Swaps in an antibody Fv against a Planctomycetota HPt domain protein

The starting design was an antibody Fv set against an HPt domain-containing protein from a Planctomycetota bacterium. All structures and binding effects here are model predictions, not experimental measurements.

Target sequence: MNQHPAFDHQRINSLTELFGNSDAVRDLYIEFLDSCPERLAVIKQGVIDRRADLIEFAAHAIHGTSANIGVLNIEETSAAIQSVAHQHQFALVGAYVSELEEQIDGLREHIDLRAVI

Starting design: VH: DVQLQESGPSLVKPSQTLSLTCSVTGDSITSDGWSWIRKFPGNRLEYMGYVDYLGNTYYNPSLKSRISITRDTSKNQYYLDLNSVTTEDTATYYCANEDLDYWGQGTLVTVSA VL: DIVLTQSPATLSVTPGNSVSLSCRASQSVSFNLHWYQQKSHESPRLLIKFTTHRDSGIPSRFSGSGSGTDFTLSINSVETEDFGMYFCQQTAQLPGTFGGGTKLEIK

Here is the predicted structure of the unmutated complex.
Amino acid sequence: MNQHPAFDHQRINSLTELFGNSDAVRDLYIEFLDSCPERLAVIKQGVIDRRADLIEFAAHAIHGTSANIGVLNIEETSAAIQSVAHQHQFALVGAYVSELEEQIDGLREHIDLRAVI
Amino acid sequence: DVQLQESGPSLVKPSQTLSLTCSVTGDSITSDGWSWIRKFPGNRLEYMGYVDYLGNTYYNPSLKSRISITRDTSKNQYYLDLNSVTTEDTATYYCANEDLDYWGQGTLVTVSA
Amino acid sequence: DIVLTQSPATLSVTPGNSVSLSCRASQSVSFNLHWYQQKSHESPRLLIKFTTHRDSGIPSRFSGSGSGTDFTLSINSVETEDFGMYFCQQTAQLPGTFGGGTKLEIK
């Protein structure tokens, strides 16, 4: 079940002003979405192998990019993954991965249906 | 190697509290989280709850008003208390670690007048 | 709660043949699906964690597949020691719920 994206509109507006057009900002979202499958695969393998360092590294990349482009729900869930992985709570990481996938799918759906954020 | 062993009464009267102990050997109970699971007649498994490595608990909502899971790190044991039992609580009770890759042998508890 | 529906309830097989056991979730559990075996008078034994990963010491004739809502445990060339109950479990949402089980019995 997909989640609707939660946007930081002030951040998105700042990026639009910085680049001078909304197409450039939309391209940042597409690039982010294209990067997610590989990073999710690293997190899942880290859960299986109990490798907190791999989980934290991949989740940090998602967190940093989502914060920069203003996707608040993905930012929050990726931060939670880093936190619970640091505490070696790997089953909780697995549960948060399920939520993160729903959030990423919801963002992809939103972007596919619209010319602008 | 981590080993778990359940102990406690095999017969409990309705309305009483069912109290079980799980003794853990081969590792400290502070290095993992610990679960209670039960299996009813007819092969239905129910996850009851756990205590995590910090001592925080989670309980199945269906049992929340009746269940308590505690631990004693000095004895390397953790415990199940289930209040106000009925015949429907008759089951084999298992202790296990949080990820369920280590299980005790199980203990049958019958609730009967 | 996420409901896991296992089918068939009973599966009769001649040793040496292969079988597949089904587990269907009421909503997506991602890869958070685990399989257990329980023989008569024994505790459950973890077979497969996270859909496909065999636990240590589990024979290679056991394999898991699926994703999201539809999961399969396959046993290639069933041996006499494989008869018993098989349960799936999800850990995507607490409480971690179990399926109703499949009984594997000799034909």
């Amino acid at each position: 079940m997909n989640q609707h994206p939660a946007f930081d509109h002030q951040r998105i507006n700042s990026l639009t002003e910085l680049f001078g057009n909304s197409d450039a900002v939309r391209d940042l979202y597409i690039e982010f979405l294209d990067s997610c499958p590989e990073r999710l695969a690293v997190i899942k393998q880290g859960v299986i192998d109990r490798r907190a360092d791999l989980i934290e590294f991949a989740a940090h990349a998602i967190h940093g990019t989502s914060a920069n482009i203003g996707v608040l729900n993905i930012e929050e869930t990726s931060a939670a993954i880093q936190s619970v992985a640091h505490q070696h709570q790997f089953a909780l990481v697995g549960a948060y991965v399920s939520e993160l996938e729903e959030q990423i799918d919801g963002l992809r759906e939103h972007i596919d249906l619209r010319a602008v954020i | 190697d981590v080993q778990l062993q359940e102990s406690g009464p095999s017969l409990v009267k309705p309305s009483q509290t069912l109290s079980l102990t799980c003794s853990v050997t081969g590792d400290s109970i502070t290095s993992d989280g610990w679960s209670w699971i039960r299996k009813f007649p007819g092969n239905r498994l129910e996850y009851m709850g756990y205590v995590d490595y910090l001592g925080n608990t989670y309980y199945n909502p269906s049992l929340k008003s009746r269940i308590s899971i505690t631990r004693d790190t000095s004895k390397n044991q953790y415990y199940l208390d289930l209040n106000s039992v009925t015949t429907e609580d008759t089951a084999t009770y298992y202790c296990a670690n949080e990820d369920l890759d280590y299980w005790g042998q199980g203990t049958l508890v019958t609730v009967s007048a | 709660d996420i409901v896991l529906t296992q089918s068939p309830a009973t599966l009769s097989v001649t040793p040496g043949n292969s079988v597949s056991l089904s587990c269907r979730a009421s909503q997506s559990v991602s890869f958070n699906l685990h399989w257990y075996q329980q023989k008569s008078h024994e505790s459950p034994r973890l077979l497969i964690k996270f859909t496909t990963h065999r636990d240590s010491g589990i024979p290679s004739r056991f394999s898991g597949s699926g994703s999201g809502t539809d999961f399969t445990l396959s046993i290639n060339s069933v041996e006499t020691e494989d008869f018993g109950m098989y349960f799936c479990q999800q850990t995507a949402q607490l409480p971690g719920t179990f399926g109703g089980g499949t009984k594997l019995e000799i034909k």

Residues are numbered sequentially along each chain, with HC for the heavy chain and LC for the light.

The LC made most of the initial contacts, across a helical face of the target. In CDR-L1, LC F31 lay against target K44, V47, I48, G94 and V97. Beside it, LC S30 rested on target S98 and hydrogen-bonded to E101, while LC N32 sat over target G94 and hydrogen-bonded to its backbone. From CDR-L2, LC F50 covered target V47 and I48, and LC H53 also met I48. In CDR-H3, HC D99 formed a salt bridge with R50 in a target loop.

The first step was LC S28K, at a CDR-L1 serine that only grazed target S98. Incorporating it was predicted to reduce affinity. The lysine brushed target N2, S98, E102 and D105 without settling on any, so its charge apparently earned little here. The starting design remained the working design.

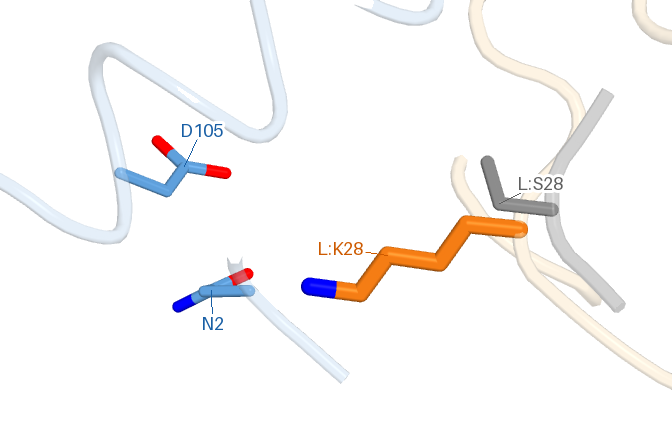
LC S28K near target N2 and D105, with the old side chain in gray, the new one in orange and target residues in blue. Dashes in these pictures mark polar contacts in a single prediction; the discussion ignores those that don't recur across predictions.

LC S30A removed the hydroxyl from the serine that touched target S98 and bonded to E101. The variant showed greatly reduced predicted binding and was dropped. The model could not place it with confidence, which suggested that this small polar contact helped fix the Fv on the helix.

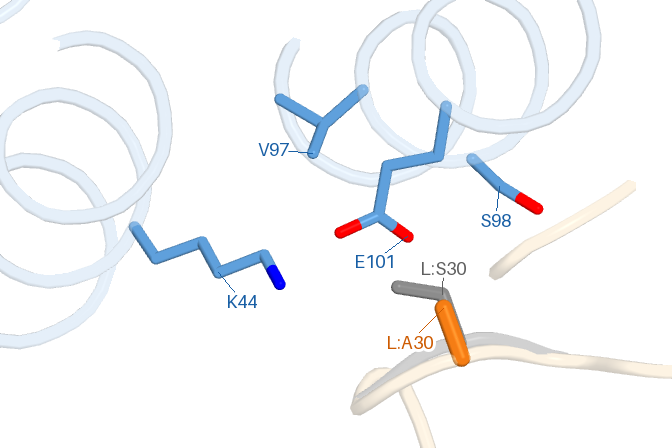
LC S30A with target K44, V97, S98 and E101.

Next came HC D52E with LC N32S. The CDR-H2 aspartate had lightly touched target Q89, and the asparagine had bonded to the backbone of target G94. Against the target, the pair made for a far worse predicted binder, with no reliable pose, and was discarded. Serine may have been too short to reach that backbone, though the longer HC side chain could also have contributed.

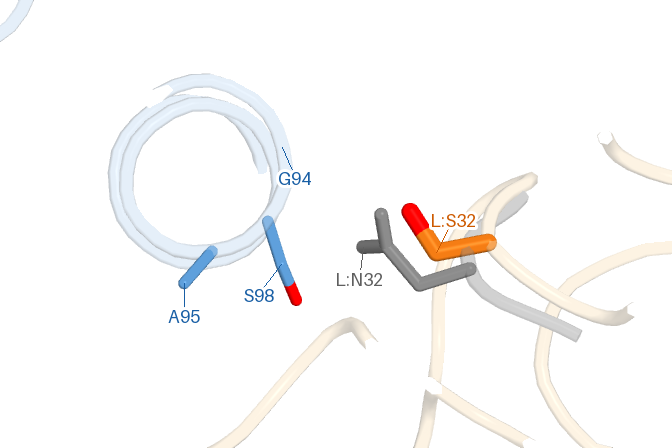
LC N32S with target G94, A95 and S98.

LC S28N/F31E changed both the serine at the edge of target S98 and the phenylalanine lying across target K44, V47, I48, G94 and V97. What this did, in the model, was cut binding sharply, and neither swap was kept. No dependable pose emerged. A carboxylate on a largely nonpolar patch was the likelier cause, but the swaps were not separated.

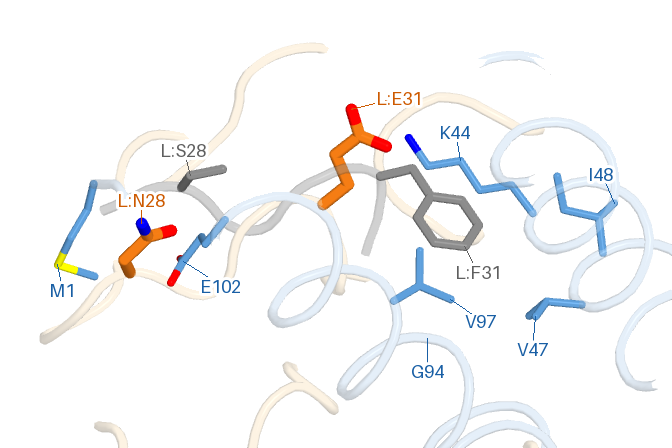
LC S28N/F31E with target residues including K44, V47, I48, G94 and V97.

LC F31D then replaced the same ring on its own. Incorporating it was predicted to reduce affinity greatly, and the placement again became uncertain. Aspartate is short and costly to strip of water, and it presumably could not cover target V47, I48 and V97. Any attraction to target K44 did not compensate, so the phenylalanine stayed.

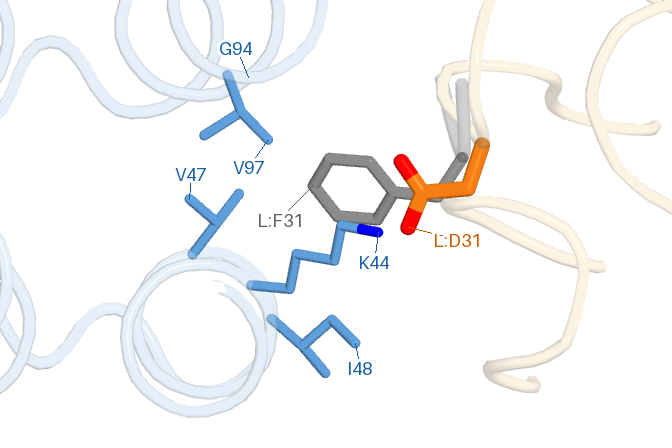
LC F31D laid onto the earlier design's pose, with target K44, V47, I48, G94 and V97.

LC P95V altered a CDR-L3 proline that had no steady contact with the target. The variant showed improved predicted binding and became the working design. The valine made no steady contact either, but in CDR-H2, HC Y53 now lay against target H88 and HC L54 against target Q89. Freeing the backbone from the proline ring may have let the Fv settle differently, although the contacts did not reveal how.

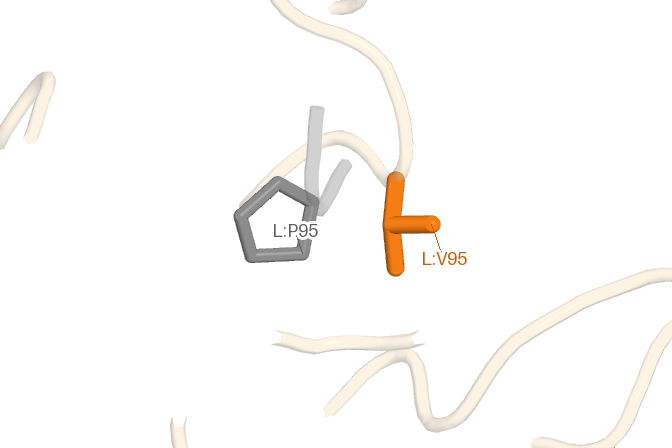
LC P95V, with no target residue close enough to be drawn.

LC S30R/A92Y enlarged the serine bonded to target E101 and a CDR-L3 alanine that skimmed target A95 and S98. Together they made for a much worse predicted binder, lacking any trustworthy pose, and were set aside. Arginine might in principle pair with E101, but both positions lay close to the target helix, and either bulky side chain could have crowded it.

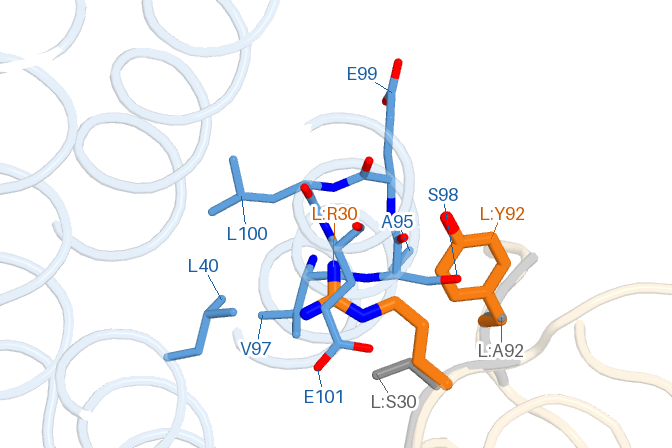
LC S30R/A92Y laid onto the earlier design's pose, with target residues including A95, V97, S98 and E101.

LC S30A was tried again, now alongside LC V95, at the serine that met target S98 and E101. What it did was lower predicted binding steeply. This time the pose could be read: alanine still rested on S98, but the hydrogen bond to E101 was gone. That pointed to the hydroxyl, beyond small size alone, as the reason serine suited the site. The serine was retained.

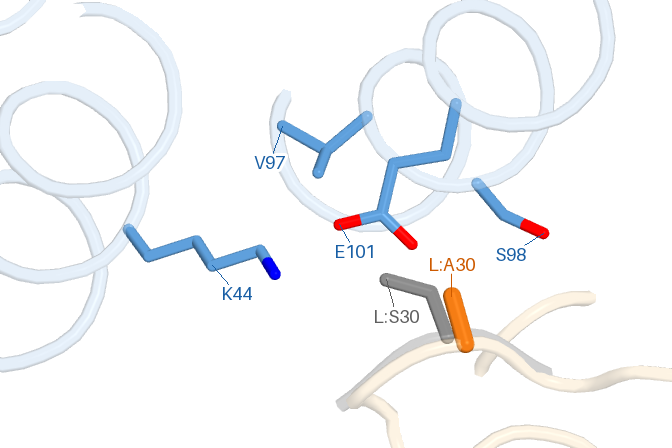
LC S30A with target K44, V97, S98 and E101 around it.

HC Y53M/L54P changed neighbors in CDR-H2. The tyrosine had leaned on target H88 and bonded to the backbone of target Q87, and the leucine had touched target Q89. Incorporating the pair was predicted to reduce affinity, so it was not kept. Methionine and proline preserved the contacts with H88 and Q89, and HC Y58 gained a hydrogen bond to Q89, but the bond to Q87 disappeared. That loss may have been the cost, or proline may have constrained the loop.

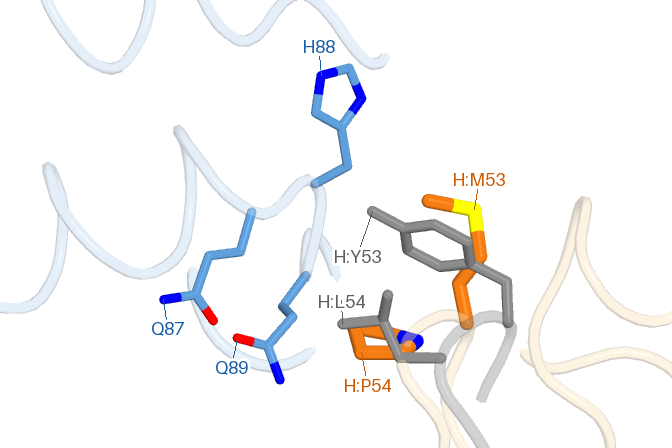
HC Y53M/L54P with target Q87, H88 and Q89.

HC Y58F took the hydroxyl off a CDR-H2 tyrosine in faint contact with target Q89 and L92. The variant showed essentially unchanged predicted binding. The phenylalanine sat more firmly on L92, a natural partner for a nonpolar ring, and the hydroxyl seemed dispensable. With no clear gain, the working design kept the tyrosine.

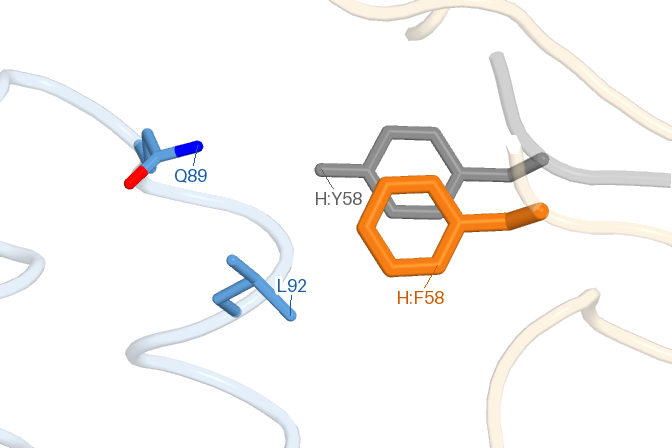
HC Y58F with target Q89 and L92.

LC N32Y/L94K replaced the asparagine bonded to target G94 and a CDR-L3 leucine lying on target A91 and L92. This made for a far worse predicted binder that the model could not position reliably, and it was dropped. Tyrosine may have been too large for the close approach to the glycine, while lysine brought charge to a nonpolar spot. Either could account for the result.

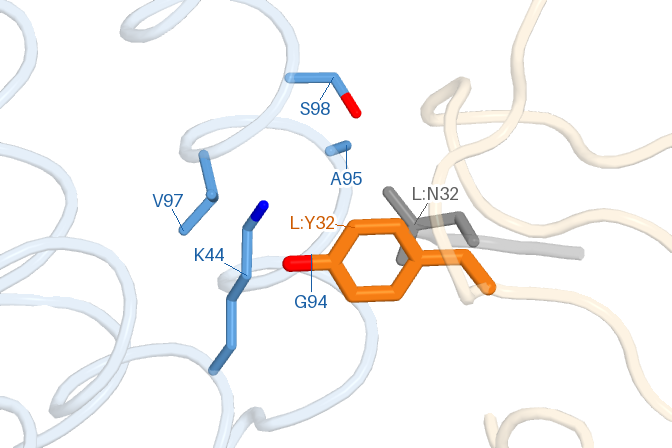
LC N32Y with target K44, G94, A95, V97 and S98.

LC S28K/L94I followed, at the serine now grazing target S98 and E102 and the leucine on target A91 and L92. What the pair did was boost predicted binding, and both swaps entered the working design. The lysine formed a salt bridge with target D105, the isoleucine lay on target L92 and A95, and HC Y58 closed onto L92. Charge pairing and a better nonpolar fit were both plausible causes. LC S28K alone had lowered predicted binding in the starting design, so its value may depend on context, or the isoleucine may have supplied the gain.

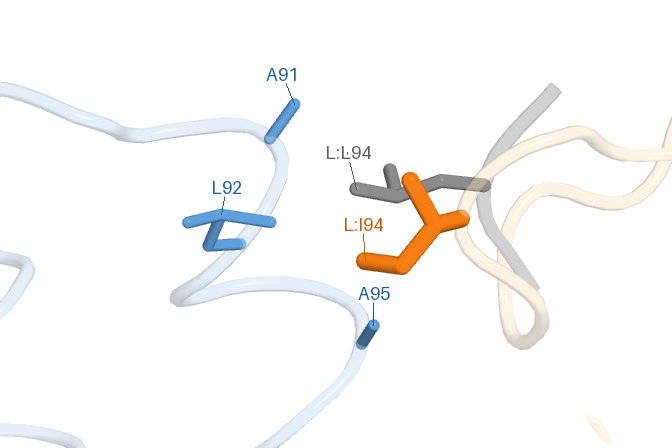
LC L94I with target A91, L92 and A95.

HC Y53S/N32L, the first swap on the HC and the second on the LC, changed residues that bonded to the target backbone: the tyrosine at Q87, where it also touched H88, and the asparagine at G94. Incorporating both was predicted to reduce affinity, and they were discarded. The serine made no steady contact, the leucine touched G94 but could not hydrogen-bond through its side chain, and LC F31 slipped off target V97. The lost backbone bonds were a likely cause, though their shares were unknown.

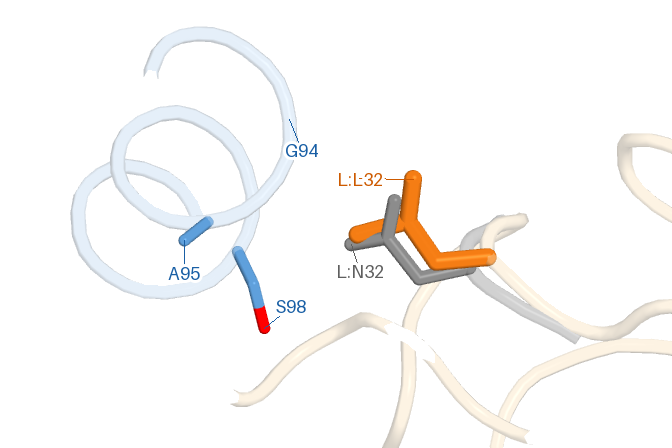
LC N32L with target G94, A95 and S98.

LC T51V exchanged a hydroxyl for a methyl at a CDR-L2 position with no steady target contact. The variant showed about the same predicted binding and was not carried forward. Valine also stayed clear of the target, and although LC F31 and N32 settled against target G94, that shift brought no evident benefit.

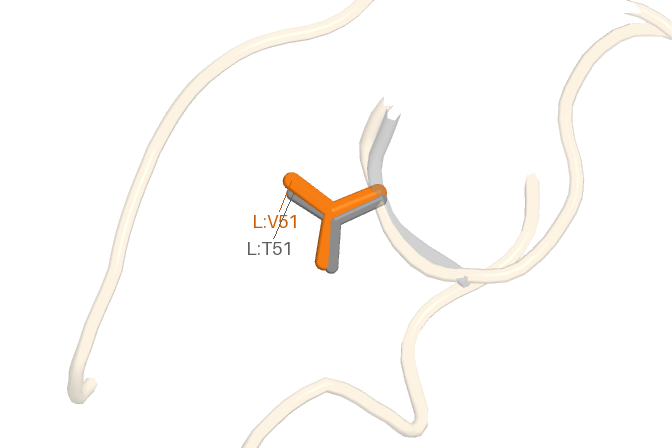
LC T51V, with no target residue near enough to be drawn.

HC Y53H was combined with LC T52D. The tyrosine had engaged target H88 and the Q87 backbone, while the CDR-L2 threonine had no steady partner. Against the target, the pair made for a better predicted binder and became the working design. Histidine, a smaller ring that can also donate a hydrogen bond, kept both of the tyrosine's interactions, and the aspartate made no steady contact. The contacts therefore did not explain the gain or assign it to either swap.

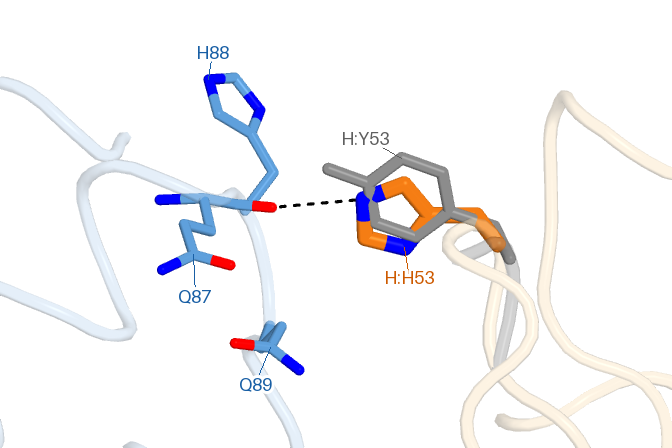
HC Y53H with target Q87, H88 and Q89.

LC V29Q/F31W changed a CDR-L1 valine that barely reached target S98 and the phenylalanine on target K44, V47, I48 and V97. What this did was reduce predicted binding, so the working design stood. Glutamine had no steady target contact. Tryptophan stayed on the patch, picking up G94 but losing I48. The larger ring may have fitted less well, or replacing the valine may have unsettled the loop.

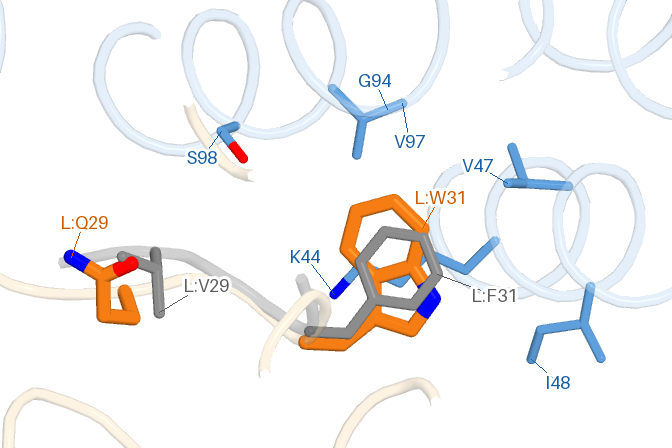
LC V29Q/F31W with target K44, V47, I48, G94, V97 and S98.

HC H53T with LC T91L replaced the histidine at target Q87 and H88 and a CDR-L3 threonine just touching target A95. Incorporating them was predicted to reduce affinity greatly, and neither was kept. The new HC threonine lost steady contact with the target, while the leucine still only skimmed A95. Like serine before it, threonine was probably too short to replace the ring, although the leucine may have added to the loss.

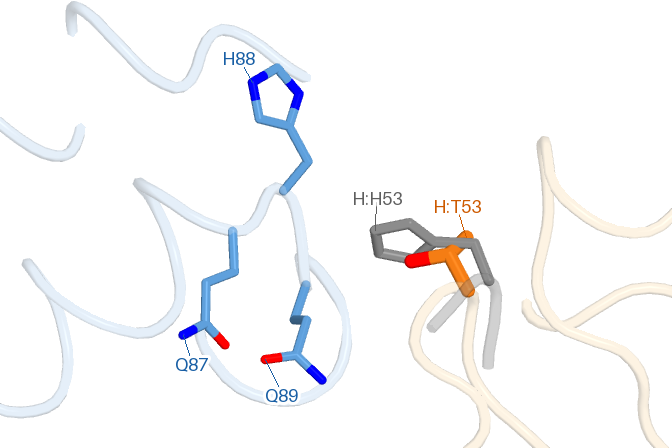
HC H53T with target Q87, H88 and Q89.

The best design overall carried HC Y53H and LC S28K/T52D/L94I/P95V. Its predicted binding was far better than that of the starting design, and its interface was modelled with confidence.

Final design: VH: DVQLQESGPSLVKPSQTLSLTCSVTGDSITSDGWSWIRKFPGNRLEYMGYVDHLGNTYYNPSLKSRISITRDTSKNQYYLDLNSVTTEDTATYYCANEDLDYWGQGTLVTVSA VL: DIVLTQSPATLSVTPGNSVSLSCRASQKVSFNLHWYQQKSHESPRLLIKFTDHRDSGIPSRFSGSGSGTDFTLSINSVETEDFGMYFCQQTAQIVGTFGGGTKLEIK

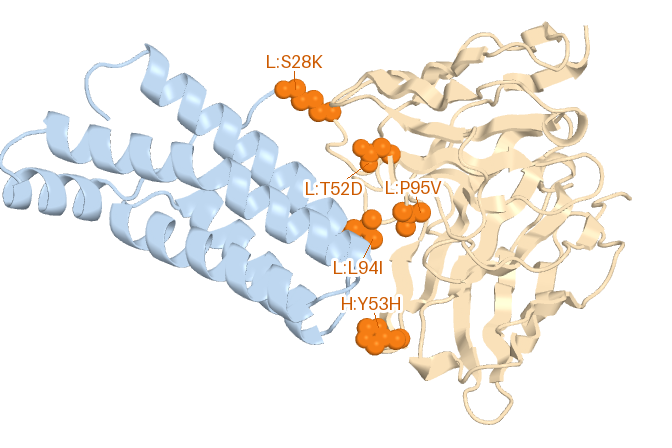
The whole final complex, with the target in pale blue, the binder in pale orange and side chains that differ from the start as orange spheres.

On this target, the predictions favored a nonpolar center flanked by well-placed hydrogen bonds. The patch around target V47, I48 and V97 suited phenylalanine at LC 31, supported by LC F50 and H53. Target E101 called for the small hydroxyl of LC S30, and every variant that replaced LC N32, the partner of the target G94 backbone, fared worse, though always in company with another swap.

At target Q87 and H88, the predictions favored a ring able to hydrogen-bond at HC 53, either histidine or tyrosine. In the final model, HC L54 lay on target Q87 and Q89, HC D52 bonded to Q89, and HC D99 kept its salt bridge with target R50, an interaction that no swap tested. Target L92 suited nonpolar cover from LC I94 and an aromatic ring at HC 58. Valine was preferred to proline at LC 95 despite making no steady contact. The salt bridge from LC K28 to target D105 was less certain, as it was not among the final model's main contacts.

The predictions argued most clearly against an acidic residue at LC 31 and against losing the LC S30 hydroxyl. From paired swaps, they also cautioned against bulky side chains at LC 30, 32 and 92, charge at LC 94, and short side chains at HC 53.